# A Minibinder for a DUF2267 Domain-Containing Protein

The binder covered a largely helical face of its target, a DUF2267 domain-containing protein. This surface combined nonpolar patches with histidines and charged side chains, and extended onto a loop containing tryptophan and proline.

Target sequence: MPPTHPPDFEHSIHSANIWLKAVSEALDTEDRHLAHRILRTWLHTFRDRLTVDVTANFAAQLPELVRGAYYDGWDPSVVPVKYDRQGYIDRFVQEAKVTAEDVPRIAAAVTTVVREHVSPGHLEAALEQLPHDIRALLLQPAA

Starting binder sequence: MSEELLEKIIEYAKELAKKINKEFEKHGKDVHIDPRDFELDFIFQFYLDGDDEDEIIEYLKKYR

Folding the sequences together gives this model.
């Protein structure tokens, strides 16, 4: 028999909407598709620089729907993908369809949103796996 | 969302979770990804394409 808890679906959708609205506000946009594409891009470019173990540990902190987005397209056979700061920007541009000049601001804004919605210890542990220049990019002060 | 598309989403979610869970096993990681995560992600994308929450929720009830 299938589960009989419809509120579980409503909770998952509600949690994802909270994240998406926070990203939209941080980016000062009403374009929901752009905000969603940027959030997915941040998750993918963050995930791909992490080992399998840290990827899984971080993912455990995510709401179901966001965790689905996080793992979509993941290839654990090639992680961590060893791109540098410029490589990070290039990949972010390619997936999010944003201007390279905006990537530091956009990525840092999303990092702030993520920090507000996950346990600080788990985010900090994952950030420690990043090269210093990528970590600095993600932790830039937002306006 | 058509019944055909929903069935394809369910099948894809199962295969993706299976592949990922095999990789976790290979790395000795005691983690199991539920196909539900991917099902919700794909259904949410239809929500963004113009369907409201009530339509998505009603569709999820049919799925269960």
């Amino acid at each position: 028999m299938p589960p009989t808890h419809p509120p579980d679906f409503e909770h998952s959708i509600h949690s994802a909407n909270i994240w998406l609205k926070a990203v939209s506000e941080a980016l000062d946009t009403e374009d929901r598709h752009l905000a969603h594409r940027i959030l997915r891009t941040w998750l993918h470019t963050f995930r791909d620089r992490l080992t399998v173990d840290v990827t899984a540990n971080f993912a455990a902190q995510l709401p179901e729907l966001v965790r689905g987005a996080y793992y979509d397209g993941w290839d654990p056979s090639v992680v961590p993908v060893k791109y540098d700061r410029q490589g990070y920007i290039d990949r972010f541009v390619q997936e999010a369809k944003v201007t390279a000049e905006d990537v530091p601001r956009i990525a840092a804004a999303v990092t702030t949103v993520v920090r507000e919605h996950v346990s600080p210890g788990h985010l900090e542990a994952a950030l420690e796996q990043l090269p210093h220049d990528i970590r600095a990019l993600l932790l830039q002060p937002a306006a | 969302m058509s019944e055909e598309l929903l069935e394809k989403i369910i099948e894809y979610a199962k295969e993706l979770a299976k592949k990922i869970n095999k990789e976790f096993e290979k790395h000795g990681k005691d983690v199991h990804i539920d196909p539900r995560d991917f099902e919700l992600d794909f259904i949410f994308q239809f929500y963004l394409d113009g369907d409201d929450e009530d339509e998505i929720i009603e569709y999820l009830k049919k799925y269960r």

All structures and binding effects described here were predicted computationally, and none is an experimental result.

The 64-residue binder met the target mainly through its first two helices and their adjoining loops. Each mutant was built on the best design up to that point, called the template, and compared with it. All mutations were in the binder, and residues of its partner are marked as the target's.

## The loops and helix 2

The first mutant combined Gly28 to Ala with Gly50 to Leu, and predicted affinity decreased. Neither loop position held a steady target contact before or after, while binder Asp37 stopped packing against target Glu64 and Arg67. Glycine permits unusual backbone angles, so loop strain was possible, but the contacts offered no clear explanation.

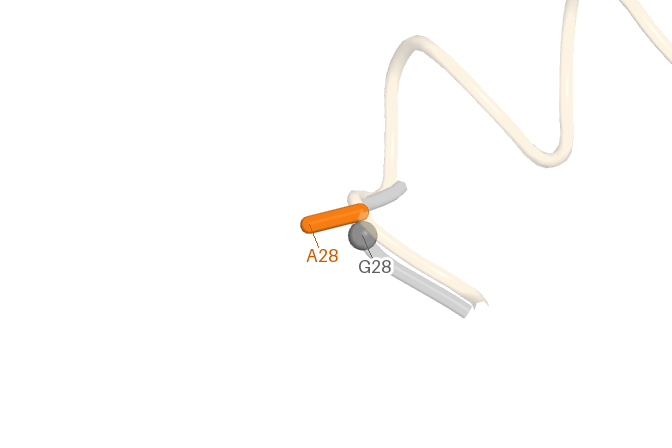
Gly28 to Ala, with no target residue near enough to draw; close-ups show old side chains in gray, new ones in orange and target residues in blue. Here and below, any dashes link polar atoms that lie close in one sampled model; a bond that most other predictions lack is treated as absent in the text.

Computed binding fell sharply with Phe44 to Leu and Tyr47 to Phe, and the complex could not be modelled with confidence. In helix 2, Phe44 had rested against target Ala16, Asn17, Leu20, His36 and Leu65, whereas Tyr47 had no regular partner. Leucine may have been too small for this mostly nonpolar patch, although the two mutations were not separated.

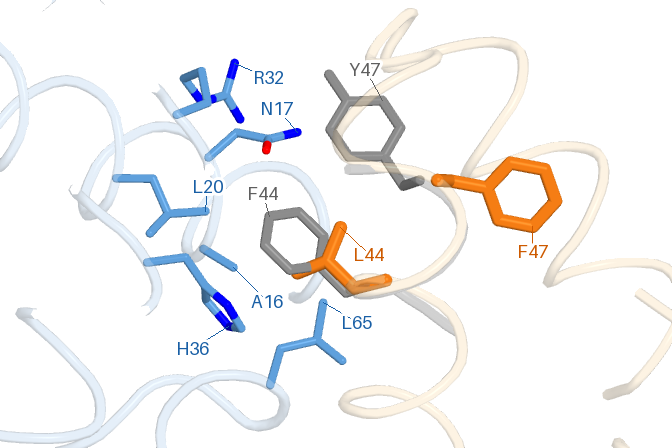
Phe44 to Leu and Tyr47 to Phe, with target Ala16, Asn17, Leu20, Arg32, His36 and Leu65.

Phe38 to Ile and Leu48 to Ser, both in helix 2, increased predicted affinity. Ile38 only grazed target Gly68, where phenylalanine had packed against Gly68 and Tyr71. Ser48 exchanged packing on target Arg32 and His36 for a backbone hydrogen bond with Arg32. The binder shifted, bringing its Tyr12 and Leu16 against target Asp72 and letting Tyr12 hydrogen-bond to the backbone of target Gly73. The smaller side chains may together have allowed a better seating. This mutant became the template.

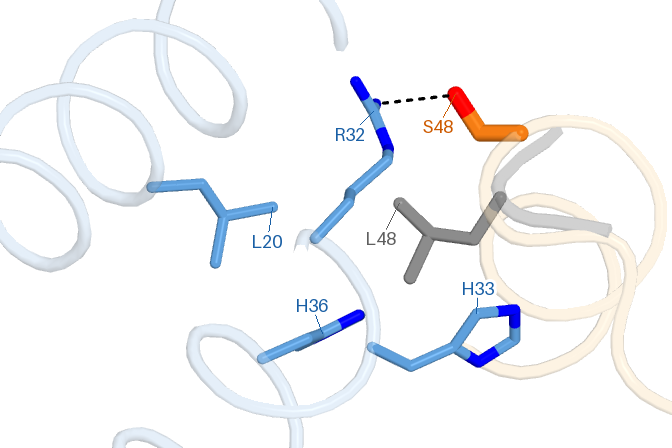
Leu48 to Ser, with target Leu20, Arg32, His33 and His36.

## Around the target's Asp72 and Pro76

Leu16 to Tyr, Glu23 to Met and Phe42 to Asn had a strongly negative predicted effect, leaving no reliable binding arrangement. Leu16 in helix 1 and Phe42 in helix 2 had both touched target Asp72, and Glu23 had lain against target Pro76. Enlarging one neighbor of Asp72 while making the other small and polar may have spoiled the fit.

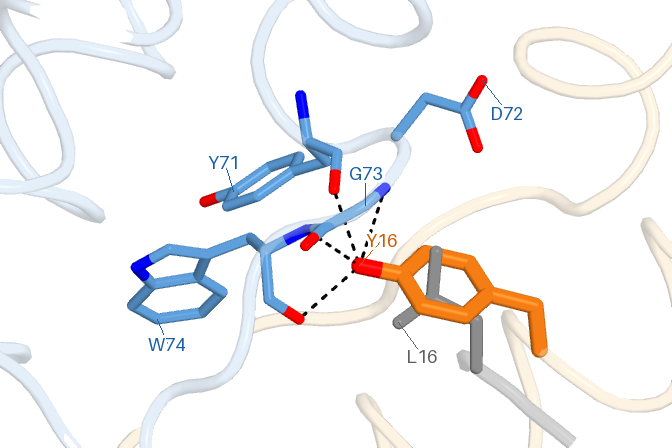
Leu16 to Tyr, with target Tyr71, Asp72, Gly73 and Trp74.

The mutant carrying Glu23 to Gln and Tyr59 to Ile ranked far lower. Glutamine preserved the contact with target Pro76. In helix 3, however, isoleucine lost the packing and hydrogen bond that Tyr59 had made with target Asp72, and binder Asp49 lost its hold on target Arg32 and His36. Removal of the tyrosine, whose hydroxyl suits a carboxylate partner, was the likelier cause.

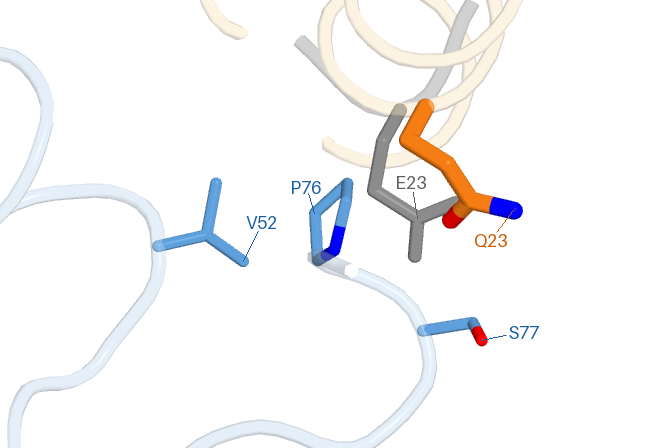
Glu23 to Gln, with target Val52, Pro76 and Ser77.

With Arg36 to Lys, Phe42 to Trp and Tyr63 to Lys, computed binding went down. Lys36 kept the positive charge in helix 2 but not arginine's salt bridges to target Asp8 and Glu64, perhaps because it lacked the broad guanidinium group. Lys63 in helix 3 scarcely reached target Gly73, on which the tyrosine had rested. Trp42 added a hydrogen bond to target Asp72, evidently without offsetting the losses.

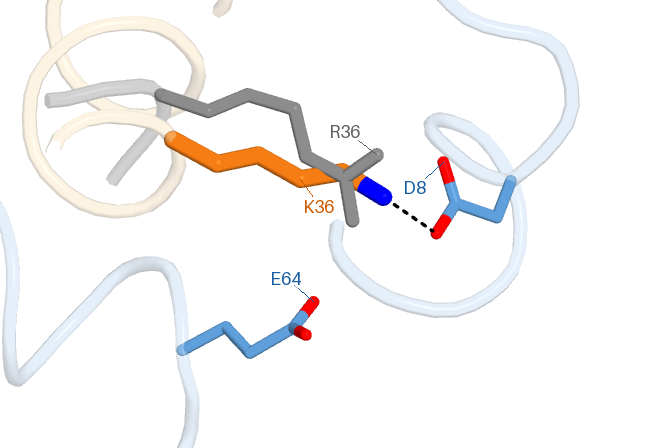
Arg36 to Lys, with target Asp8 and Glu64.

## The center and flanks of the interface

Ile20 to Val, Asp41 to Ile and Asp49 to Gln left predicted affinity about the same. Val20 in helix 1 kept target Trp74 and Pro76 but lost Tyr71. Ile41 in helix 2 packed on target Leu65 and Ala69, giving up a salt bridge to target Arg40 but also removing a negative charge near target Asp72. Gln49 lost the salt bridge to target Arg32 while hydrogen-bonding to target His33 and His36. Gains and losses may have cancelled, and the template was kept.

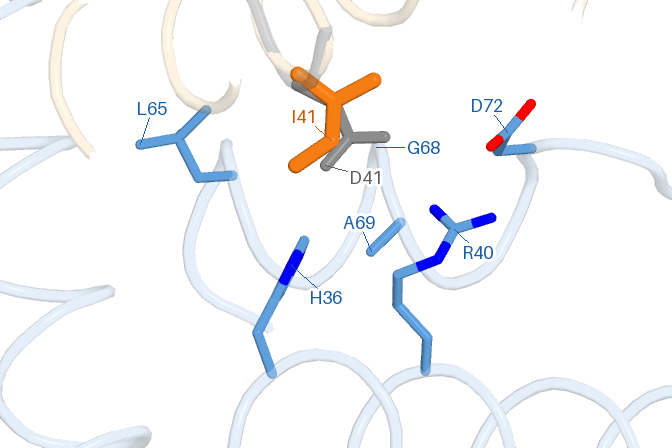
Asp41 to Ile, with target His36, Arg40, Leu65, Gly68, Ala69 and Asp72.

Predicted affinity decreased greatly for Glu23 to Ala, Lys29 to Gly and Asp49 to Gly. Ala23 still touched target Pro76, but neither glycine held a steady contact. Lys29 had formed a salt bridge with target Asp53 and a hydrogen bond with Asn57, and Asp49 had engaged target Arg32 and His36. The mutant thus lost polar attachments in both loops at once.

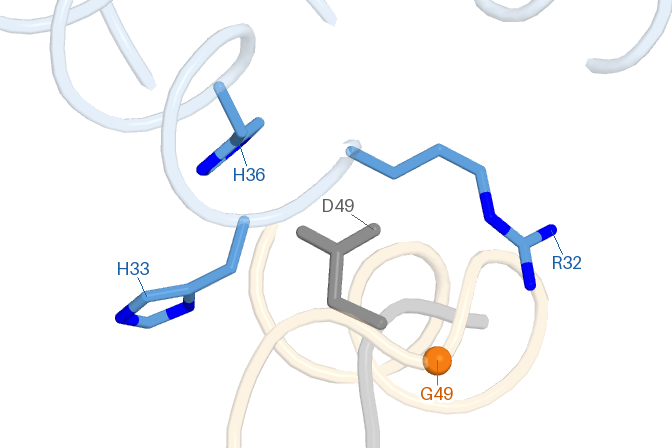
Asp49 to Gly, with target Arg32, His33 and His36.

Lys29 to Pro, Phe42 to Leu and Asp49 to Gly were together expected to hurt. Proline packed against target Ala56 but had no charged group to offer Asp53. Leu42 only brushed target Asp72, and Gly49 made little contact with target His33 and His36. The loss of lysine's polar bonds probably contributed, though it was not tested alone.

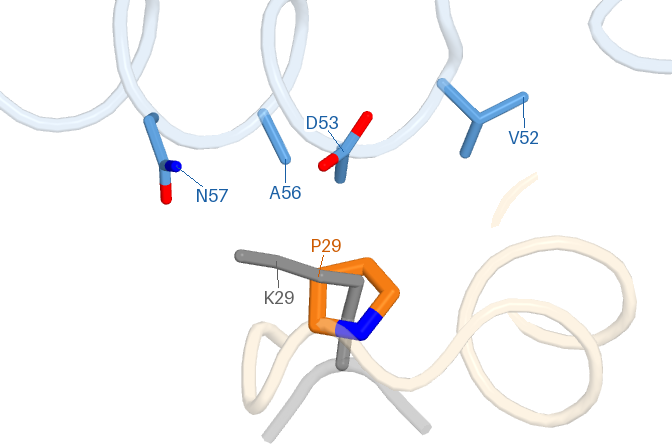
Lys29 to Pro, with target Val52, Asp53, Ala56 and Asn57.

A mutant with Ile20 to Thr, Glu23 to Asp and Ile33 to Val ranked far below the template, and its placement on the target was uncertain. The original residues had covered target Tyr71, Trp74 and Pro76. Every replacement was shorter, and threonine brought a hydroxyl to a nonpolar site, so this patch may have been poorly covered.

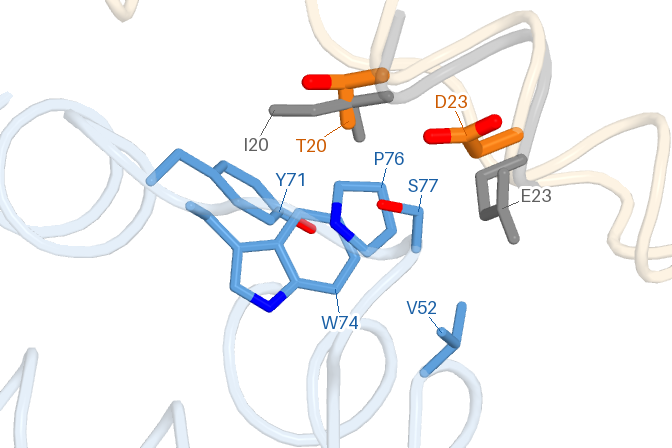
Glu23 to Asp and Ile20 to Thr, with target Val52, Tyr71, Trp74, Pro76 and Ser77.

On its own, Gln45 to Leu in helix 2 sent computed binding steeply down. Glutamine had lightly touched target His36 and Arg40, whereas leucine packed against His36. Binder Asp49 lost its salt bridge to target Arg32, and binder Asp51 its hydrogen bond to target His33. A nonpolar group may have unsettled this polar neighborhood, although the contacts did not fully explain so large a drop.

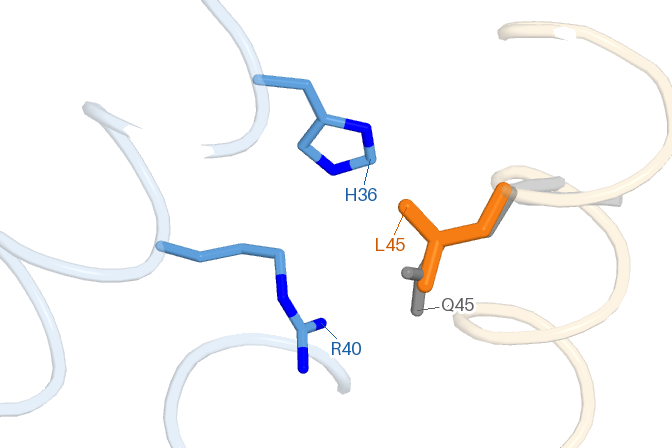
Gln45 to Leu, with target His36 and Arg40.

The single mutation Asp41 to Tyr raised predicted affinity. Aspartate had paired with target Arg40 at the cost of lying near the like charge of target Asp72. Tyrosine hydrogen-bonded to target His36 and Arg40 and packed against His36, Gly68, Ala69 and Asp72. It apparently relieved the repulsion and filled more space while keeping polar partners, which isoleucine had not done. This mutant became the new template.

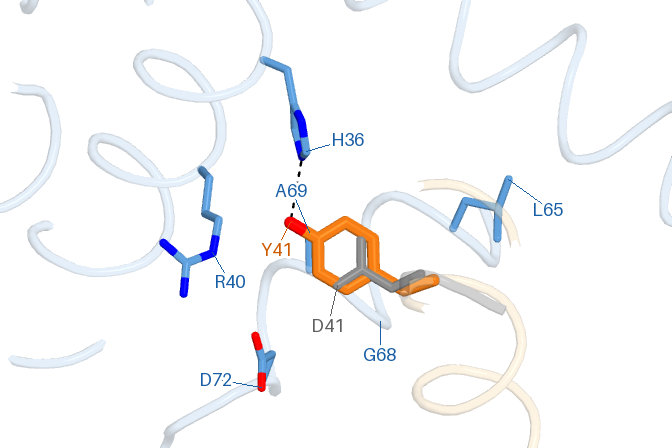
Asp41 to Tyr, with target His36, Arg40, Leu65, Gly68, Ala69 and Asp72.

The predicted effect of Ile20 to Trp, Tyr41 to Ile and Phe44 to Trp was strongly negative. The binder adopted a different orientation, in which Trp20 missed target Tyr71 and Ile41 made none of tyrosine's hydrogen bonds. Trp44 left target Ile13 and Ala16 and reached Gly68 and Ala69. The tryptophans may have been too bulky for the previous arrangement.

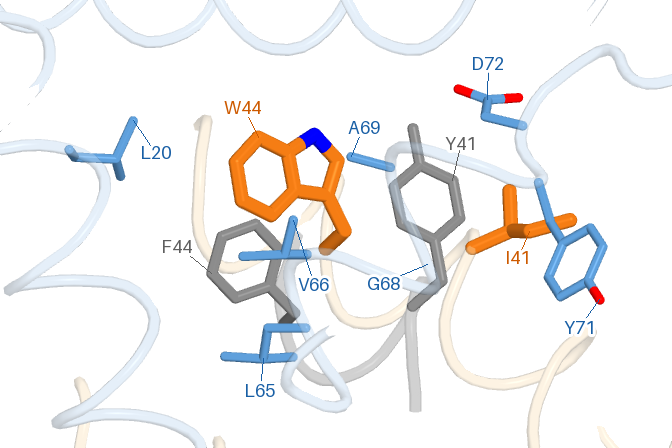
Phe44 to Trp and Tyr41 to Ile, with the old binder overlaid on the new pose beside target Leu20, Leu65, Val66, Gly68, Ala69, Tyr71 and Asp72.

Lys29 to Leu, Ile33 to Lys and Phe42 to Ala lowered computed binding. Leu29 lay against target Val52 instead of bonding with Asp53 and Asn57. Lys33 lost the contact with target Tyr71, and Ala42 no longer reached target Asp72. Each mutation removed an interaction, so none could be singled out.

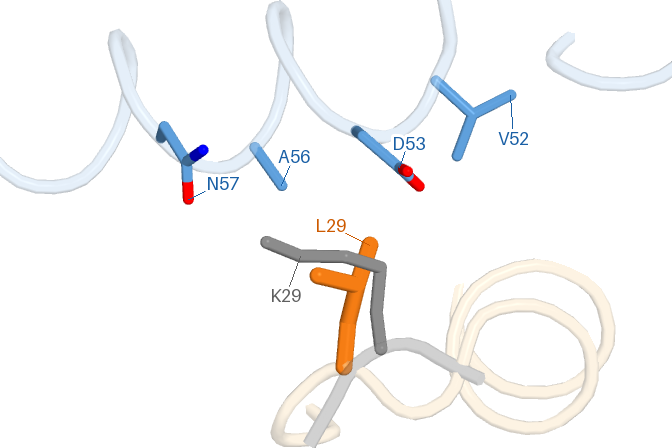
Lys29 to Leu, with target Val52, Asp53, Ala56 and Asn57.

## The rim and its neighbors

Predicted affinity went down with Asp51 to Trp alone. This loop aspartate had no steady partner in the template, and tryptophan merely grazed target Arg40. The contacts did not account for the result, though a large nonpolar ring would gain little without a surface to bury against.

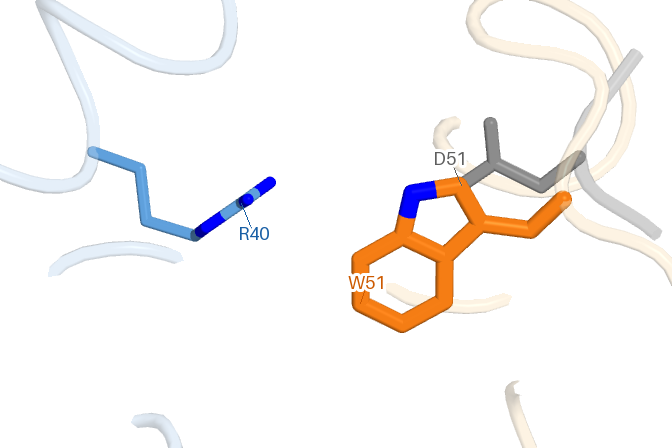
Asp51 to Trp, with target Arg40.

Glu23 to Met with Phe44 to Thr also ranked lower. Methionine kept target Pro76 and Ser77 and added Val52. Threonine touched target Phe9, Ile13 and Leu65 but lost Ala16 and Leu20. As with leucine earlier, a smaller side chain at position 44 probably left this patch underfilled.

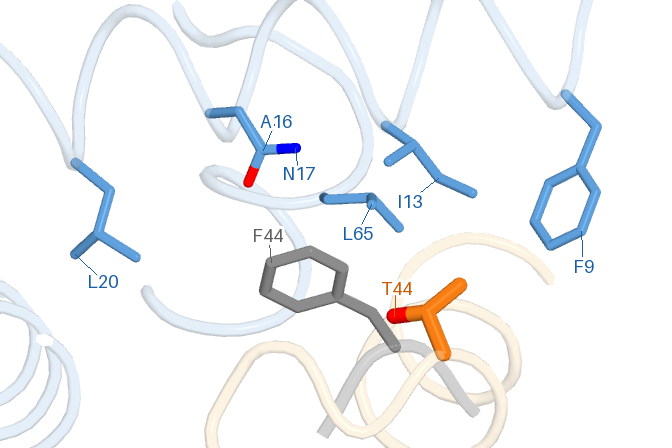
Phe44 to Thr, with target Phe9, Ile13, Ala16, Asn17, Leu20 and Leu65.

For the loop mutations Ile33 to Phe, Asp49 to Gly and Gly50 to Leu, computed binding went up. Phe33 stayed on target Tyr71, and binder Ile38 now packed against target Gly68, Tyr71 and Asp72. Gly49 kept a backbone hydrogen bond with target His33 but lost the bond to His36, while Leu50 settled against target Arg32 and His36.

Both Gly49 and Leu50 had appeared separately in lower-ranked mutants, where Leu50 had found no partner. Here the adjacent glycine may have let it turn toward the target, although Phe33 or the changed template could also have been responsible. All three mutations were carried into the template.

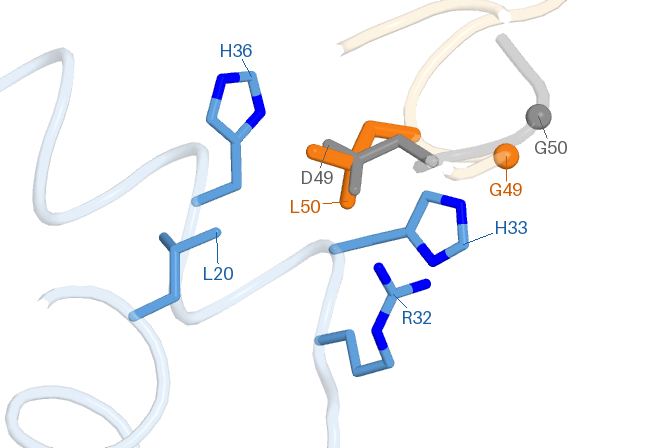
Asp49 to Gly and Gly50 to Leu, with target Leu20, Arg32, His33 and His36.

Val31 to Ile and Asp37 to Ala made little difference to predicted affinity, so the template stayed. Either residue at loop position 31 only skimmed target Ala56. In helix 2, Ala37 packed on target Glu64, and removing the aspartate eliminated both a salt bridge to target Arg67 and a like-charge approach to Glu64. These effects plausibly balanced.

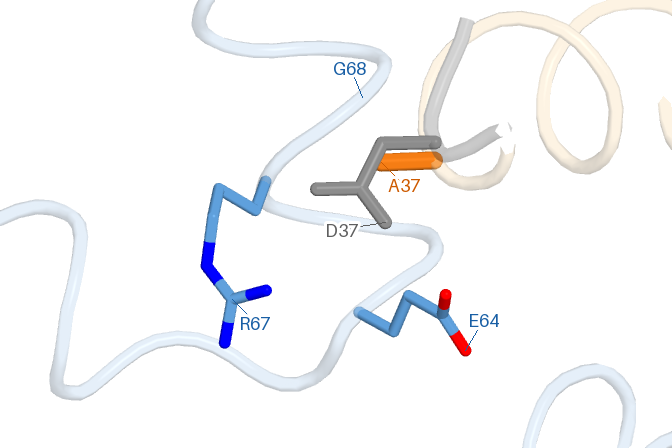
Asp37 to Ala, made alongside Val31 to Ile, with target Glu64, Arg67 and Gly68.

Glu23 to Ala with Asp37 to Ala likewise ranked level with the template and was not retained. Ala37 made the same exchange as before. Ala23 kept target Pro76 but lost Ser77, and binder Lys19 lost its salt bridge to target Asp75. This tolerance suggested that the earlier large decrease involving Ala23 owed more to the accompanying glycines.

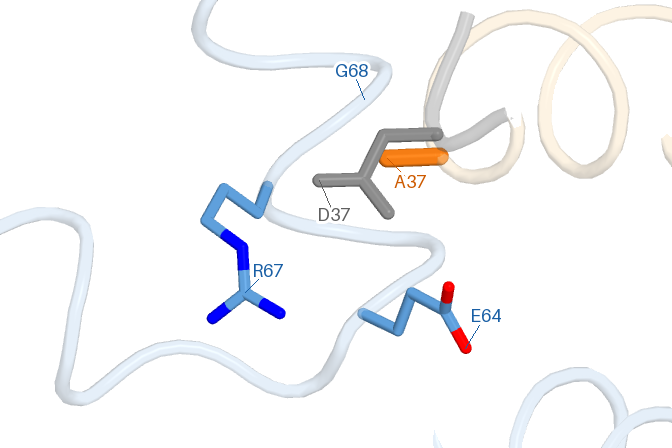
Asp37 to Ala, made alongside Glu23 to Ala, with target Glu64, Arg67 and Gly68.

## What the target wants from a binder

The best design carried Ile33 to Phe, Phe38 to Ile, Asp41 to Tyr, Leu48 to Ser, Asp49 to Gly and Gly50 to Leu. It ranked far above the starting binder, and its interface was modelled with confidence.

Final binder sequence: MSEELLEKIIEYAKELAKKINKEFEKHGKDVHFDPRDIELYFIFQFYSGLDDEDEIIEYLKKYR

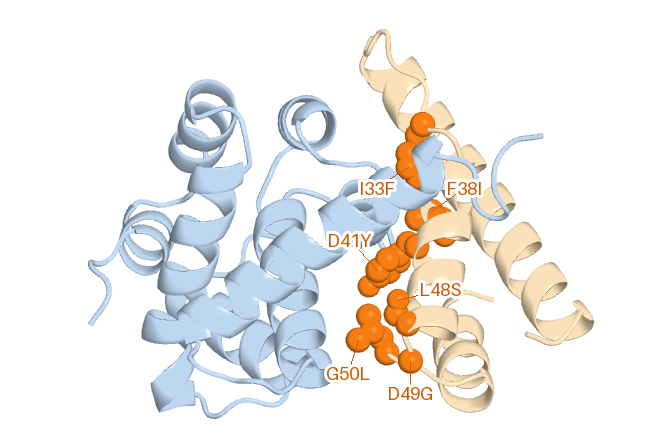
The final complex, with the target in pale blue, the binder in pale orange and side chains that differ from the start as orange spheres.

The predictions favored nonpolar coverage of two target patches. Binder Phe44 fitted the one around Ala16, Leu20 and Leu65, while binder Ile20, Phe33 and the untested Phe24 covered the one around Tyr71 and Trp74. Between them, the clearest single gain in computed binding came from tyrosine at position 41, which combined packing with hydrogen bonds to target His36 and Arg40. Binder Tyr12, Phe42, Tyr59 and Tyr63 added aromatic contacts around target Asp72 and Gly73.

At the edges, the models favored binder Lys29 opposite target Asp53 and Asn57, and binder Arg36 opposite target Glu64, although both were changed only alongside other positions. Ile38 with Ser48, and Gly49 with Leu50 and Phe33, were supported as groups. Positions 23 and 37 tolerated alanine.

The predictions argued directly against leucine in place of Gln45 and tryptophan at position 51. With less certainty, they discouraged a negative charge at position 41 beside target Asp72, a polar or very bulky residue at position 20, and either shrinking or enlarging Phe44.